# An antibody Fv against a phage tail assembly chaperone-like protein

The binder covers a largely helical surface of the target, a phage tail assembly chaperone-like domain-containing protein. Arginines project from the helices, and a connecting loop presents mostly small side chains.

Target sequence, possibly a single domain of the protein: MFASKSTRGFYDAEIHGVSLIPDDAIEISAEYHAELLAGESEGKIITWRDDGLPVLVDPPPPSDEVLAAVERAWRDQRLSETDGVVARHRDEQEEGSEATLAARQYSELQAYRRALRNWPESGEFPLIDHRPAAPPWLAEQTQ

Starting Fv: VH: QVQLVQSGAEVKKPGSSVKVSCKASGGTFTDDDVHWVRQAPGQGLEWIGRIDPDDGGTNYNQKFKGRATITADKSTSTAYMELSSLRSEDTAVYYCARGGFDVDGFLAYWGQGTLVTVSS VL: QIQLTQSPSSLSASVGDRVTITCSASSSVEDLYWYQQKPGKAPKAWIYYADKLASGVPSRFSGSGSGTDYTLTISSLQPEDFATYYCQQAWYIPHTFGGGTKVEIK

This is the structural model for those sequences.
């Protein structure tokens, strides 16, 4: 098996013929080639050293724009998941029905949703470790 | 600092409509509900309704539900209350008020009030 | 709808007096709020969650109560405290206010 830096490709002498292998190609084992392909399928990137040897490296970190988009989507999903809880509470207030949430639970929910709406404008955005924290009781209400 | 500035006093004839504006400044307009409360001369306070400026959701006092319309415009940070089919007993100071302190329904910030006089 | 009955409707008191105002709800409410209003002015946020003072409210004010019975107390009345006080419930729709208690100079 041959790897060429100039073409960034892999060649097999039995398939491509020796005359079609680029002049800069170096020989690599079939096992090494399989390792490169396995690493690429796991999200690593194949790059070529100055001596022509292909190696695996980690991909560059996501851009700030990508991180921001992920955090906005996360925020939107959390708001969407709690819309039903708000709607139920408003209906209970309107009907005079026995409320599912205590007054302070509903106020905590509204504070959480406000923090979510303002997450992109916070100084901690888009740092995942600084996401607004949900009230502990909320998980029982969104099922 | 949160401030609410309302439109000026109005004199209306019975059967007409009035639309009072409430421009918010300071803070984030979509963070808290805007409520409307009125006070007839020499009388107490009466809740008309509220709006969530984020999703436009409203609740009304059933006394006004056929006549009152509460709206909000995010782009101008302004809430509105329109009251139709006016009667002389609708003569009052109309206040907008805004939530705060992370306390649902607590009216933390108030506008200066708008006197609406309904007379023939 | 929840009716809030304030007592007394008015009172006269001297500077330095202890003043107590009551608010009774027709049915249990989770929490109750209080507002101060001076003539010609908008109401001001005063007490929330029955006993928490809004920003800038002097410590001579306190609130207490739960369920149907709530109180606002001024421990030593000052000249700037002469006003009308309203209670409010916002747990049920429509939100409702008490009729007010006017505190006047004796």
């Amino acid at each position: 098996m041959f790897a060429s830096k100039s073409t960034r490709g892999f060649y097999d002498a039995e398939i491509h013929g020796v005359s079609l292998i680029p002049d800069d190609a170096i020989e690599i084992s079939a096992e090494y080639h399989a390792e490169l392909l396995a690493g690429e399928s796991e999200g690593k990137i194949i790059t070529w050293r100055d001596d022509g040897l292909p190696v695996l490296v980690d991909p560059p970190p996501p851009s700030d724009e990508v991180l921001a988009a992920v955090e906005r989507a996360w925020r939107d999903q959390r708001l969407s998941e709690t819309d039903g809880v708000v709607a139920r509470h408003r209906d209970e207030q309107e009907e005079g029905s026995e409320a599912t949430l205590a007054a302070r639970q509903y106020s905590e929910l509204q504070a959480y949703r406000r923090a979510l709406r303002n997450w992109p404008e916070s100084g901690e955005f888009p740092l995942i470790d600084h996401r607004p924290a949900a009230p502990p009781w909320l998980a029982e209400q969104t099922q | 600092q949160v401030q609410l500035v309302q439109s000026g006093a109005e004199v209306k004839k019975p059967g007409s409509s009035v639309k009072v504006s409430c421009k918010a400044s300071g803070g984030t307009f979509t963070d808290d509900d805007v409520h409307w409360v009125r006070q007839a001369p020499g009388q107490g306070l009466e809740w008309i309704g509220r709006i969530d400026p984020d999703d436009g959701g409203t609740n009304y006092n059933q006394k006004f539900k056929g006549r009152a319309t509460i709206t909000a415009d995010k782009s101008t940070s302004t809430a509105y209350m329109e009251l139709s089919s006016l009667r002389s007993e609708d003569t009052a100071v109309y206040y907008c008020a805004r939530g705060g302190f992370d306390v649902d329904g607590f009216l933390a910030y108030w506008g200066q009030g708008t006197l609406v006089t309904v007379s023939s | 709808q929840i009716q809030l009955t304030q007592s007394p409707s008015s009172l006269s008191a001297s500077v330095g007096d202890r003043v107590t105002i009551t608010c009774s709800a027709s049915s249990s409410v989770e929490d109750l709020y209080w507002y101060q209003q001076k003539p010609g002015k908008a109401p001001k946020a005063w007490i929330y969650y029955a006993d928490k003072l809004a920003s800038g409210v002097p410590s001579r004010f306190s609130g207490s109560g739960s369920g149907t019975d709530y109180t606002l107390t001024i421990s030593s009345l000052q000249p700037e405290d002469f006003a009308t006080y309203y209670c409010q419930q916002a747990w049920y729709i429509p939100h409702t206010f008490g009729g007010g208690t006017k505190v006047e100079i004796k």

Structures and effects on binding alike are a prediction model's plausible guesses, and none is measured. Binder residues are marked VH or VL, and unmarked residues belong to the target. Numbering is sequential along each chain, not by an antibody scheme. Each variant is built on the best design so far, called the incumbent.

## VH R50->E + VL Y49->Q

VH R50 in CDR-H2 sits near the like charge of R90, while VL Y49 in CDR-L2 rests against R104 and hydrogen-bonds to S107. With glutamate and glutamine in their respective places, predicted binding is reduced.

The model cannot place this variant reliably. Losing the tyrosine may outweigh any relief of charge repulsion, but the changes are not tested separately.

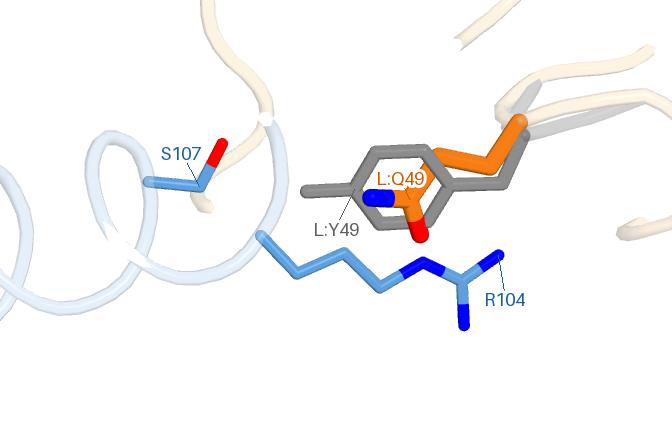
VL Y49->Q near R104 and S107, overlaid on the earlier design's pose, with the old side chain gray, the new one orange and target residues blue. Here and below, any dashes link polar atoms that lie close in one sampled model; a bond that most other predictions lack is treated as absent in the text.

## VH D31->N + VH D104->P

VH D31 in CDR-H1 lies against R114, makes backbone hydrogen bonds to R114 and R117, and also bonds to N118. VH D104 in CDR-H3 touches Y106 and makes a backbone hydrogen bond to S107. Judged against the incumbent, the pair confers diminished predicted binding.

No dependable pose emerges. Both changes remove negative charge facing a basic surface, and proline also constrains the backbone, so either could be responsible.

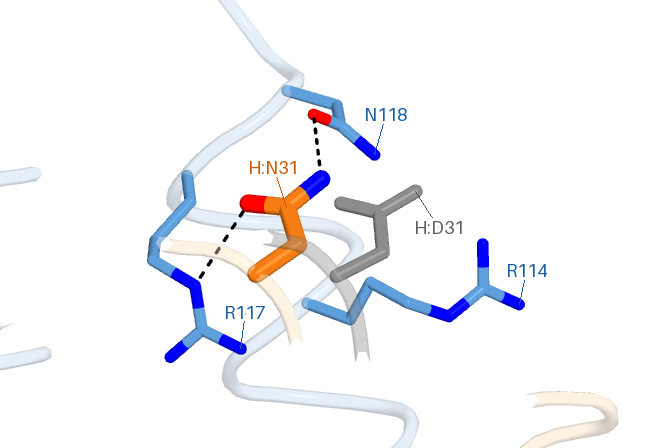
VH D31->N with R114, R117 and N118.

## VH D31->K

The same aspartate, beside R114, R117 and N118, now becomes lysine. Modelled binding after this change is worse than the incumbent's.

The pose is again uncertain. A longer, positive side chain probably fits poorly beside the arginines.

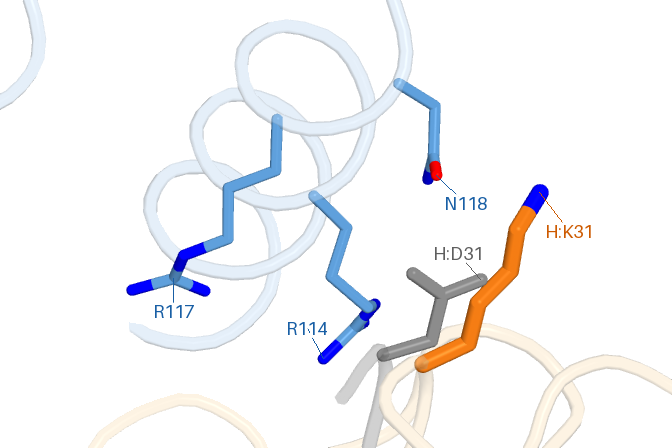
VH D31->K with R114, R117 and N118.

## VL E30->W

VL E30 in CDR-L1 contacts A103 and hydrogen-bonds to its backbone. With tryptophan here, binding is expected to weaken.

There is no trustworthy pose to inspect, but the indole is bulky and presumably cannot replace the carboxylate as a hydrogen-bond acceptor.

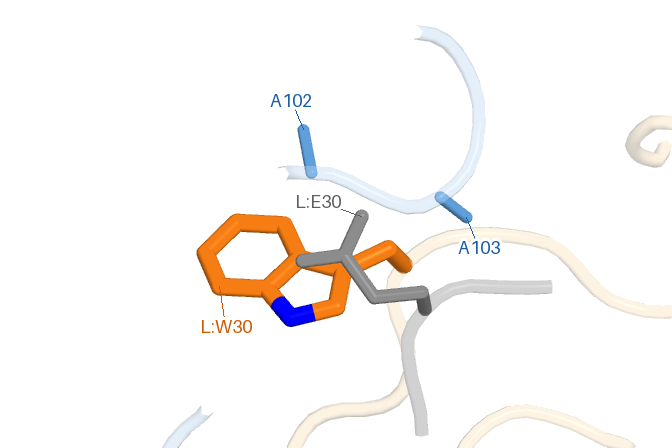
VL E30->W with A102 and A103.

## VL W91->Y

VL W91 in CDR-L3 lies across A99, A102 and A103. Against the incumbent, tyrosine confers improved computed binding, and it is carried forward.

VL Y91 still meets A103 and adds a backbone hydrogen bond to Q93, while VH D104 gains packing against S107. The smaller side chain may let the Fv settle more comfortably along the target loop.

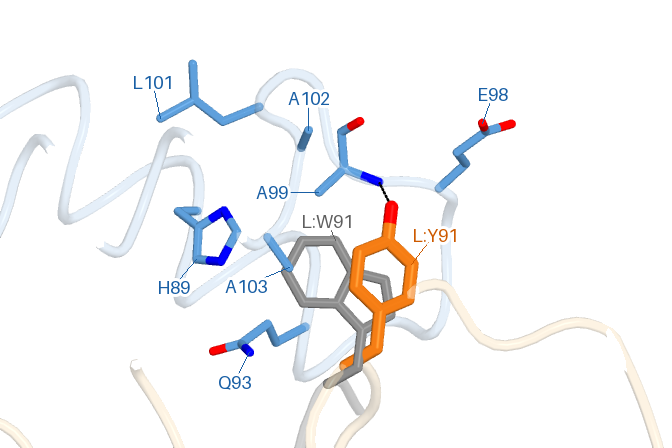
VL W91->Y with H89, Q93, A99, A102 and A103 among the surrounding residues.

## VH G57->F

VH G57 in CDR-H2 only grazes R90. Predicted binding after the change to phenylalanine is better than the incumbent's, so this variant takes over.

The ring packs against R90. VL Y49 gains a backbone hydrogen bond to R104, while those from VH T30 to R117 and VL A90 to Q93 disappear. Aromatic faces suit arginine's flat, charged end, which likely explains the net gain.

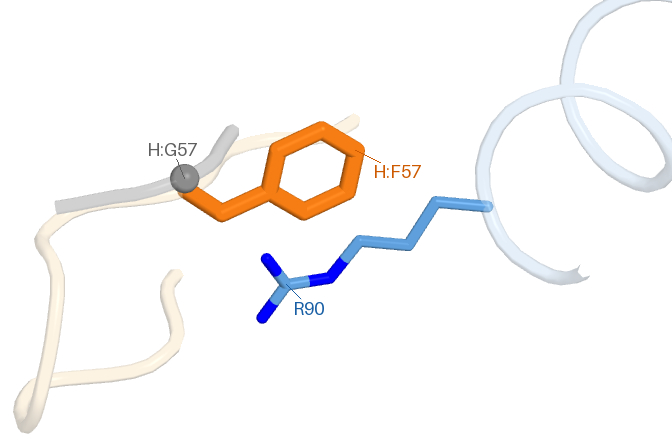
VH G57->F with R90.

## VH D54->Y + VL A90->Y

VH D54 in CDR-H2 lies against R117 and forms a salt bridge with it, whereas VL A90 in CDR-L3 has no lasting target contact. With both tyrosines in place, modelled binding is enhanced, and both are kept.

VH Y54 gives up the salt bridge but stays against R117, and VL Y90 just brushes Q93 and A103. A ring against arginine may again be favorable, though the benefit could also come from VL Y90 supporting its own loop.

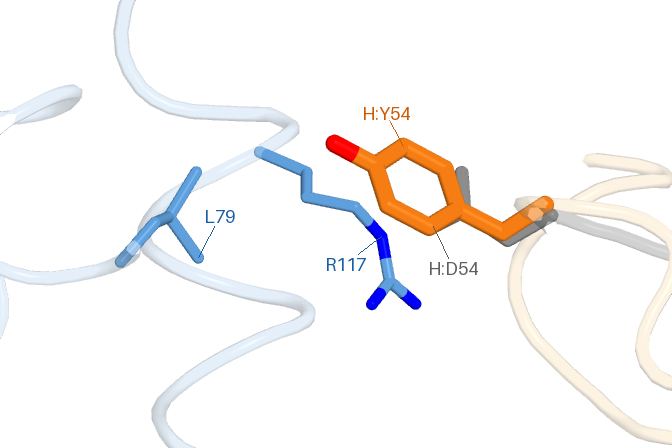
VH D54->Y with L79 and R117.

## VH Y54->G + VL I93->L

VH Y54 rests on R117, and VL I93 in CDR-L3 rests on Q93. Relative to the incumbent, these changes confer weaker predicted binding.

Glycine loses touch with the target, while leucine still meets Q93. Packing also lapses between VL E30 and A102, VL Y91 and A99, and VL Y92 and G96. Uncovering R117 and disturbing the light-chain fit are both plausible causes.

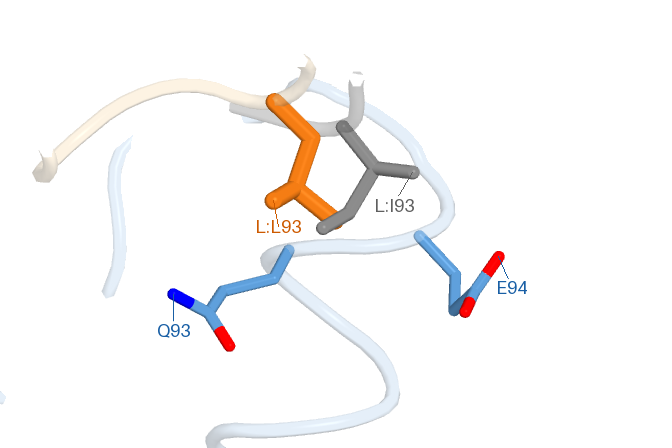
VL I93->L with Q93 and E94.

## VH V103->D + VL Y91->W

VH V103 in CDR-H3 skims S107. In the incumbent, VL Y91 now nestles among H89, E92, Q93 and A99, with backbone-mediated hydrogen bonds to Q93, S97 and A99. Computed binding after these changes is far worse than the incumbent's.

Tryptophan returns to A99, A102 and A103, VH D103 finds no stable partner, and VH D104 loses its hold on Y106 and S107. The reversion probably costs something, given the earlier comparison at VL 91, and the added acid may also unsettle CDR-H3.

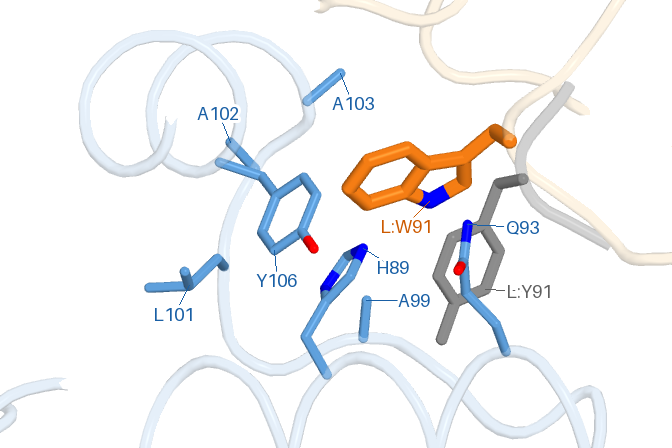
VL Y91->W with nearby residues including H89, Q93, A99, A103 and Y106.

## VH D31->E

VH D31 contacts R114, makes a backbone hydrogen bond to it, and bonds to N118. With the longer glutamate substituted, predicted binding is reduced.

Glutamate keeps the same charge and interactions, so the contacts do not explain the loss.

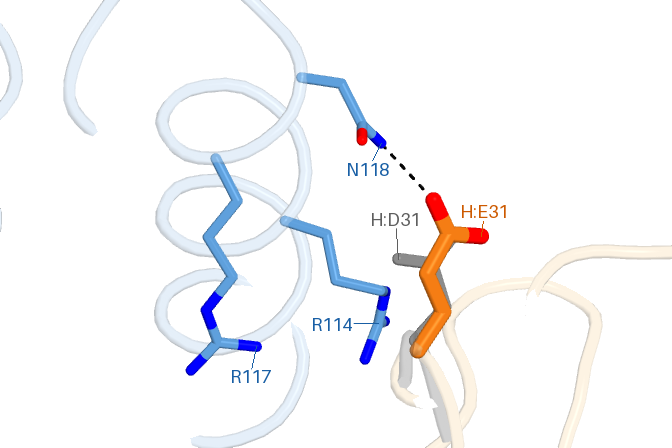
VH D31->E with R114, R117 and N118.

## VH N59->Y

VH N59 in CDR-H2 hydrogen-bonds to E94. Judged against the incumbent, tyrosine confers diminished modelled binding.

The ring meets R90 and E94 and bonds to the R90 backbone. New hydrogen bonds reach Q93, and VH R50 is no longer close to R90, but VH D102 loses its packing against A111. These mostly attractive changes leave the result unexplained, unless the lost bond to E94 or the A111 contact matters more.

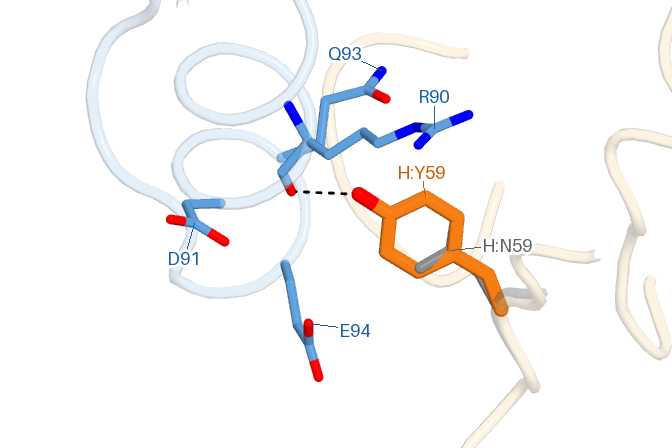
VH N59->Y with R90, D91, Q93 and E94.

## VL Y91->Q

VL Y91 engages H89, E92, Q93 and the loop at S97 and A99. Expected binding after the change to glutamine is on par with that of the incumbent, which stays in place.

Glutamine makes only a glancing contact with Q93. The tyrosine's network therefore seems dispensable, and its earlier advantage may owe more to removing tryptophan's bulk.

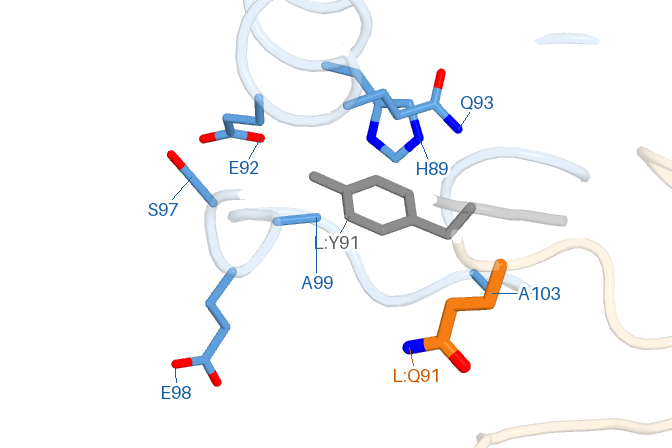
VL Y91->Q with surrounding residues including H89, E92, Q93, S97 and A99.

## VH D55->Q + VH D102->L

VH D55 in CDR-H2 forms a salt bridge with R90, and VH D102 in CDR-H3 pairs with R114 while touching A111. With both acids replaced, predicted binding is greatly reduced.

Glutamine hydrogen-bonds to D83 and R90, while leucine scarcely reaches S107, A111 and R114. New packing by VH D52 on R90 and backbone bonds to Q93 do not compensate. Lost charge pairing is the likely cause, though each position's share is unknown.

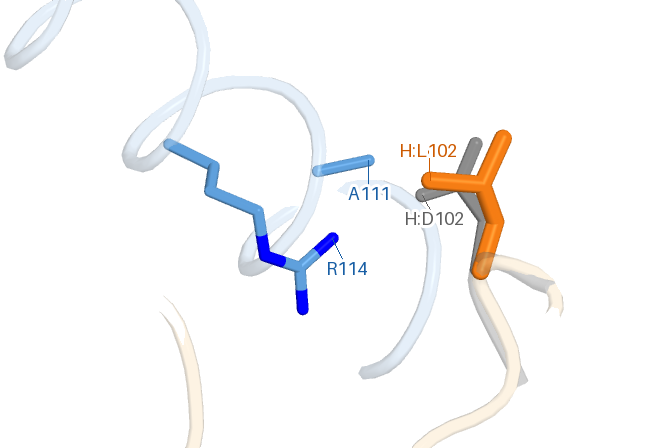
VH D102->L with A111 and R114.

## VH T30->N + VH D52->Y

VH T30 in CDR-H1 has its backbone hydrogen bond to R117 again in the incumbent, and VH D52 in CDR-H2 forms a salt bridge with R90. Compared with that design, the pair confers poorer computed binding.

Asparagine makes no persistent contact, tyrosine hydrogen-bonds to R117, and VH D31 gains a salt bridge with R117. These gains may not repay the loss of an acid at R90, although the VH 30 change could contribute too.

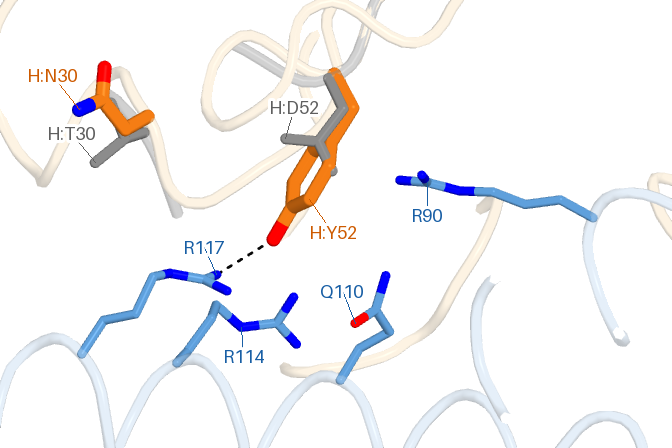
VH T30->N + VH D52->Y with R90, Q110, R114 and R117.

## VH N59->K + VL Y91->S

VH N59 bonds to E94, and VL Y91 sits between H89, E92, Q93 and the target loop. Predicted binding after these changes is worse than the incumbent's.

Lysine forms a salt bridge with E94, while serine hardly reaches Q93. VH R50 leaves R90 and bonds to Q93, and VL D31 and VL Y49 gain contact with A103, but VH D104 and VL I93 lose packing against S107 and Q93, respectively. This suggests a less favorable seating of the Fv, which cannot be assigned to either change alone.

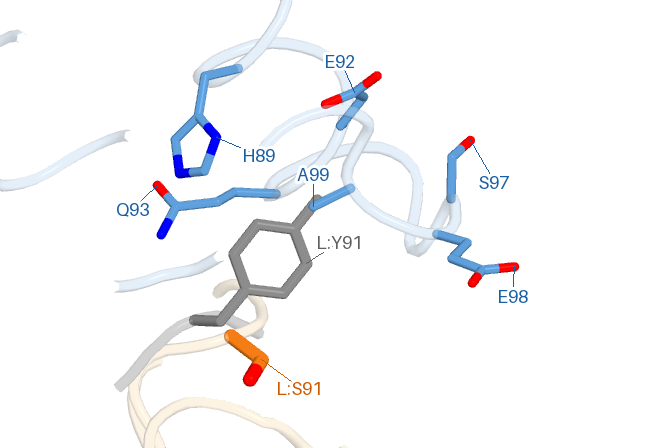
VL Y91->S with H89, E92, Q93, S97, E98 and A99.

## VL Y91->N + VL I93->R

Both CDR-L3 residues contact Q93, and VL Y91 also reaches H89, E92, S97 and A99. With the two changes applied, modelled binding is reduced.

Asparagine only brushes A103, arginine lies against Q93 and hydrogen-bonds to it, and VL Y92 loses G96. Since glutamine is tolerated at VL 91, the missing ring is an incomplete explanation. The shorter amide or the added positive charge may be at fault.

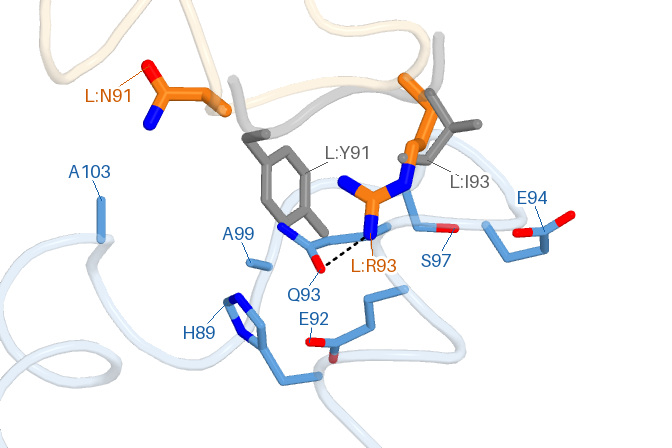
VL Y91->N + VL I93->R with H89, E92, Q93, E94, S97, A99 and A103.

## VH D54->Y + VH G57->F + VL A90->Y + VL W91->Y

The best design overall carries these four changes. It is predicted to bind far better than the starting Fv, and its interface is modelled with confidence.

Final Fv: VH: QVQLVQSGAEVKKPGSSVKVSCKASGGTFTDDDVHWVRQAPGQGLEWIGRIDPYDGFTNYNQKFKGRATITADKSTSTAYMELSSLRSEDTAVYYCARGGFDVDGFLAYWGQGTLVTVSS VL: QIQLTQSPSSLSASVGDRVTITCSASSSVEDLYWYQQKPGKAPKAWIYYADKLASGVPSRFSGSGSGTDYTLTISSLQPEDFATYYCQQYYYIPHTFGGGTKVEIK

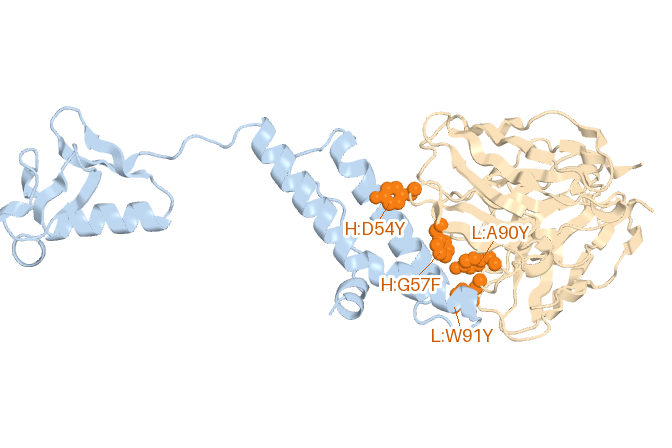
The whole final complex, with the target pale blue, the binder pale orange and side chains that differ from the start as orange spheres.

## What this target wants from a binder

The predictions favor meeting the target's arginines with both acids and aromatic rings. R90 takes salt bridges from VH D52 and VH D55 and a ring from VH F57. R114 pairs with VH D32 and VH D102, with aspartate preferred at neighboring VH 31. R117 accepts VH Y54, whose benefit is seen only together with VL Y90.

Along the rest of the surface, the favored design keeps VH N59 at E94, VH D104 at Y106 and S107, VL Y49 at R104 and S107, VL E30 at A103, and VL I93 at Q93. At VL 91, tyrosine does better than tryptophan, and glutamine does about as well as tyrosine.

The predictions disfavor lysine or glutamate at VH 31, tryptophan at VL 30 or VL 91, tyrosine at VH 59, and combinations that strip acids from R90 or R114. Extra contacts alone are a poor guide, since several variants gain them and still lose predicted binding.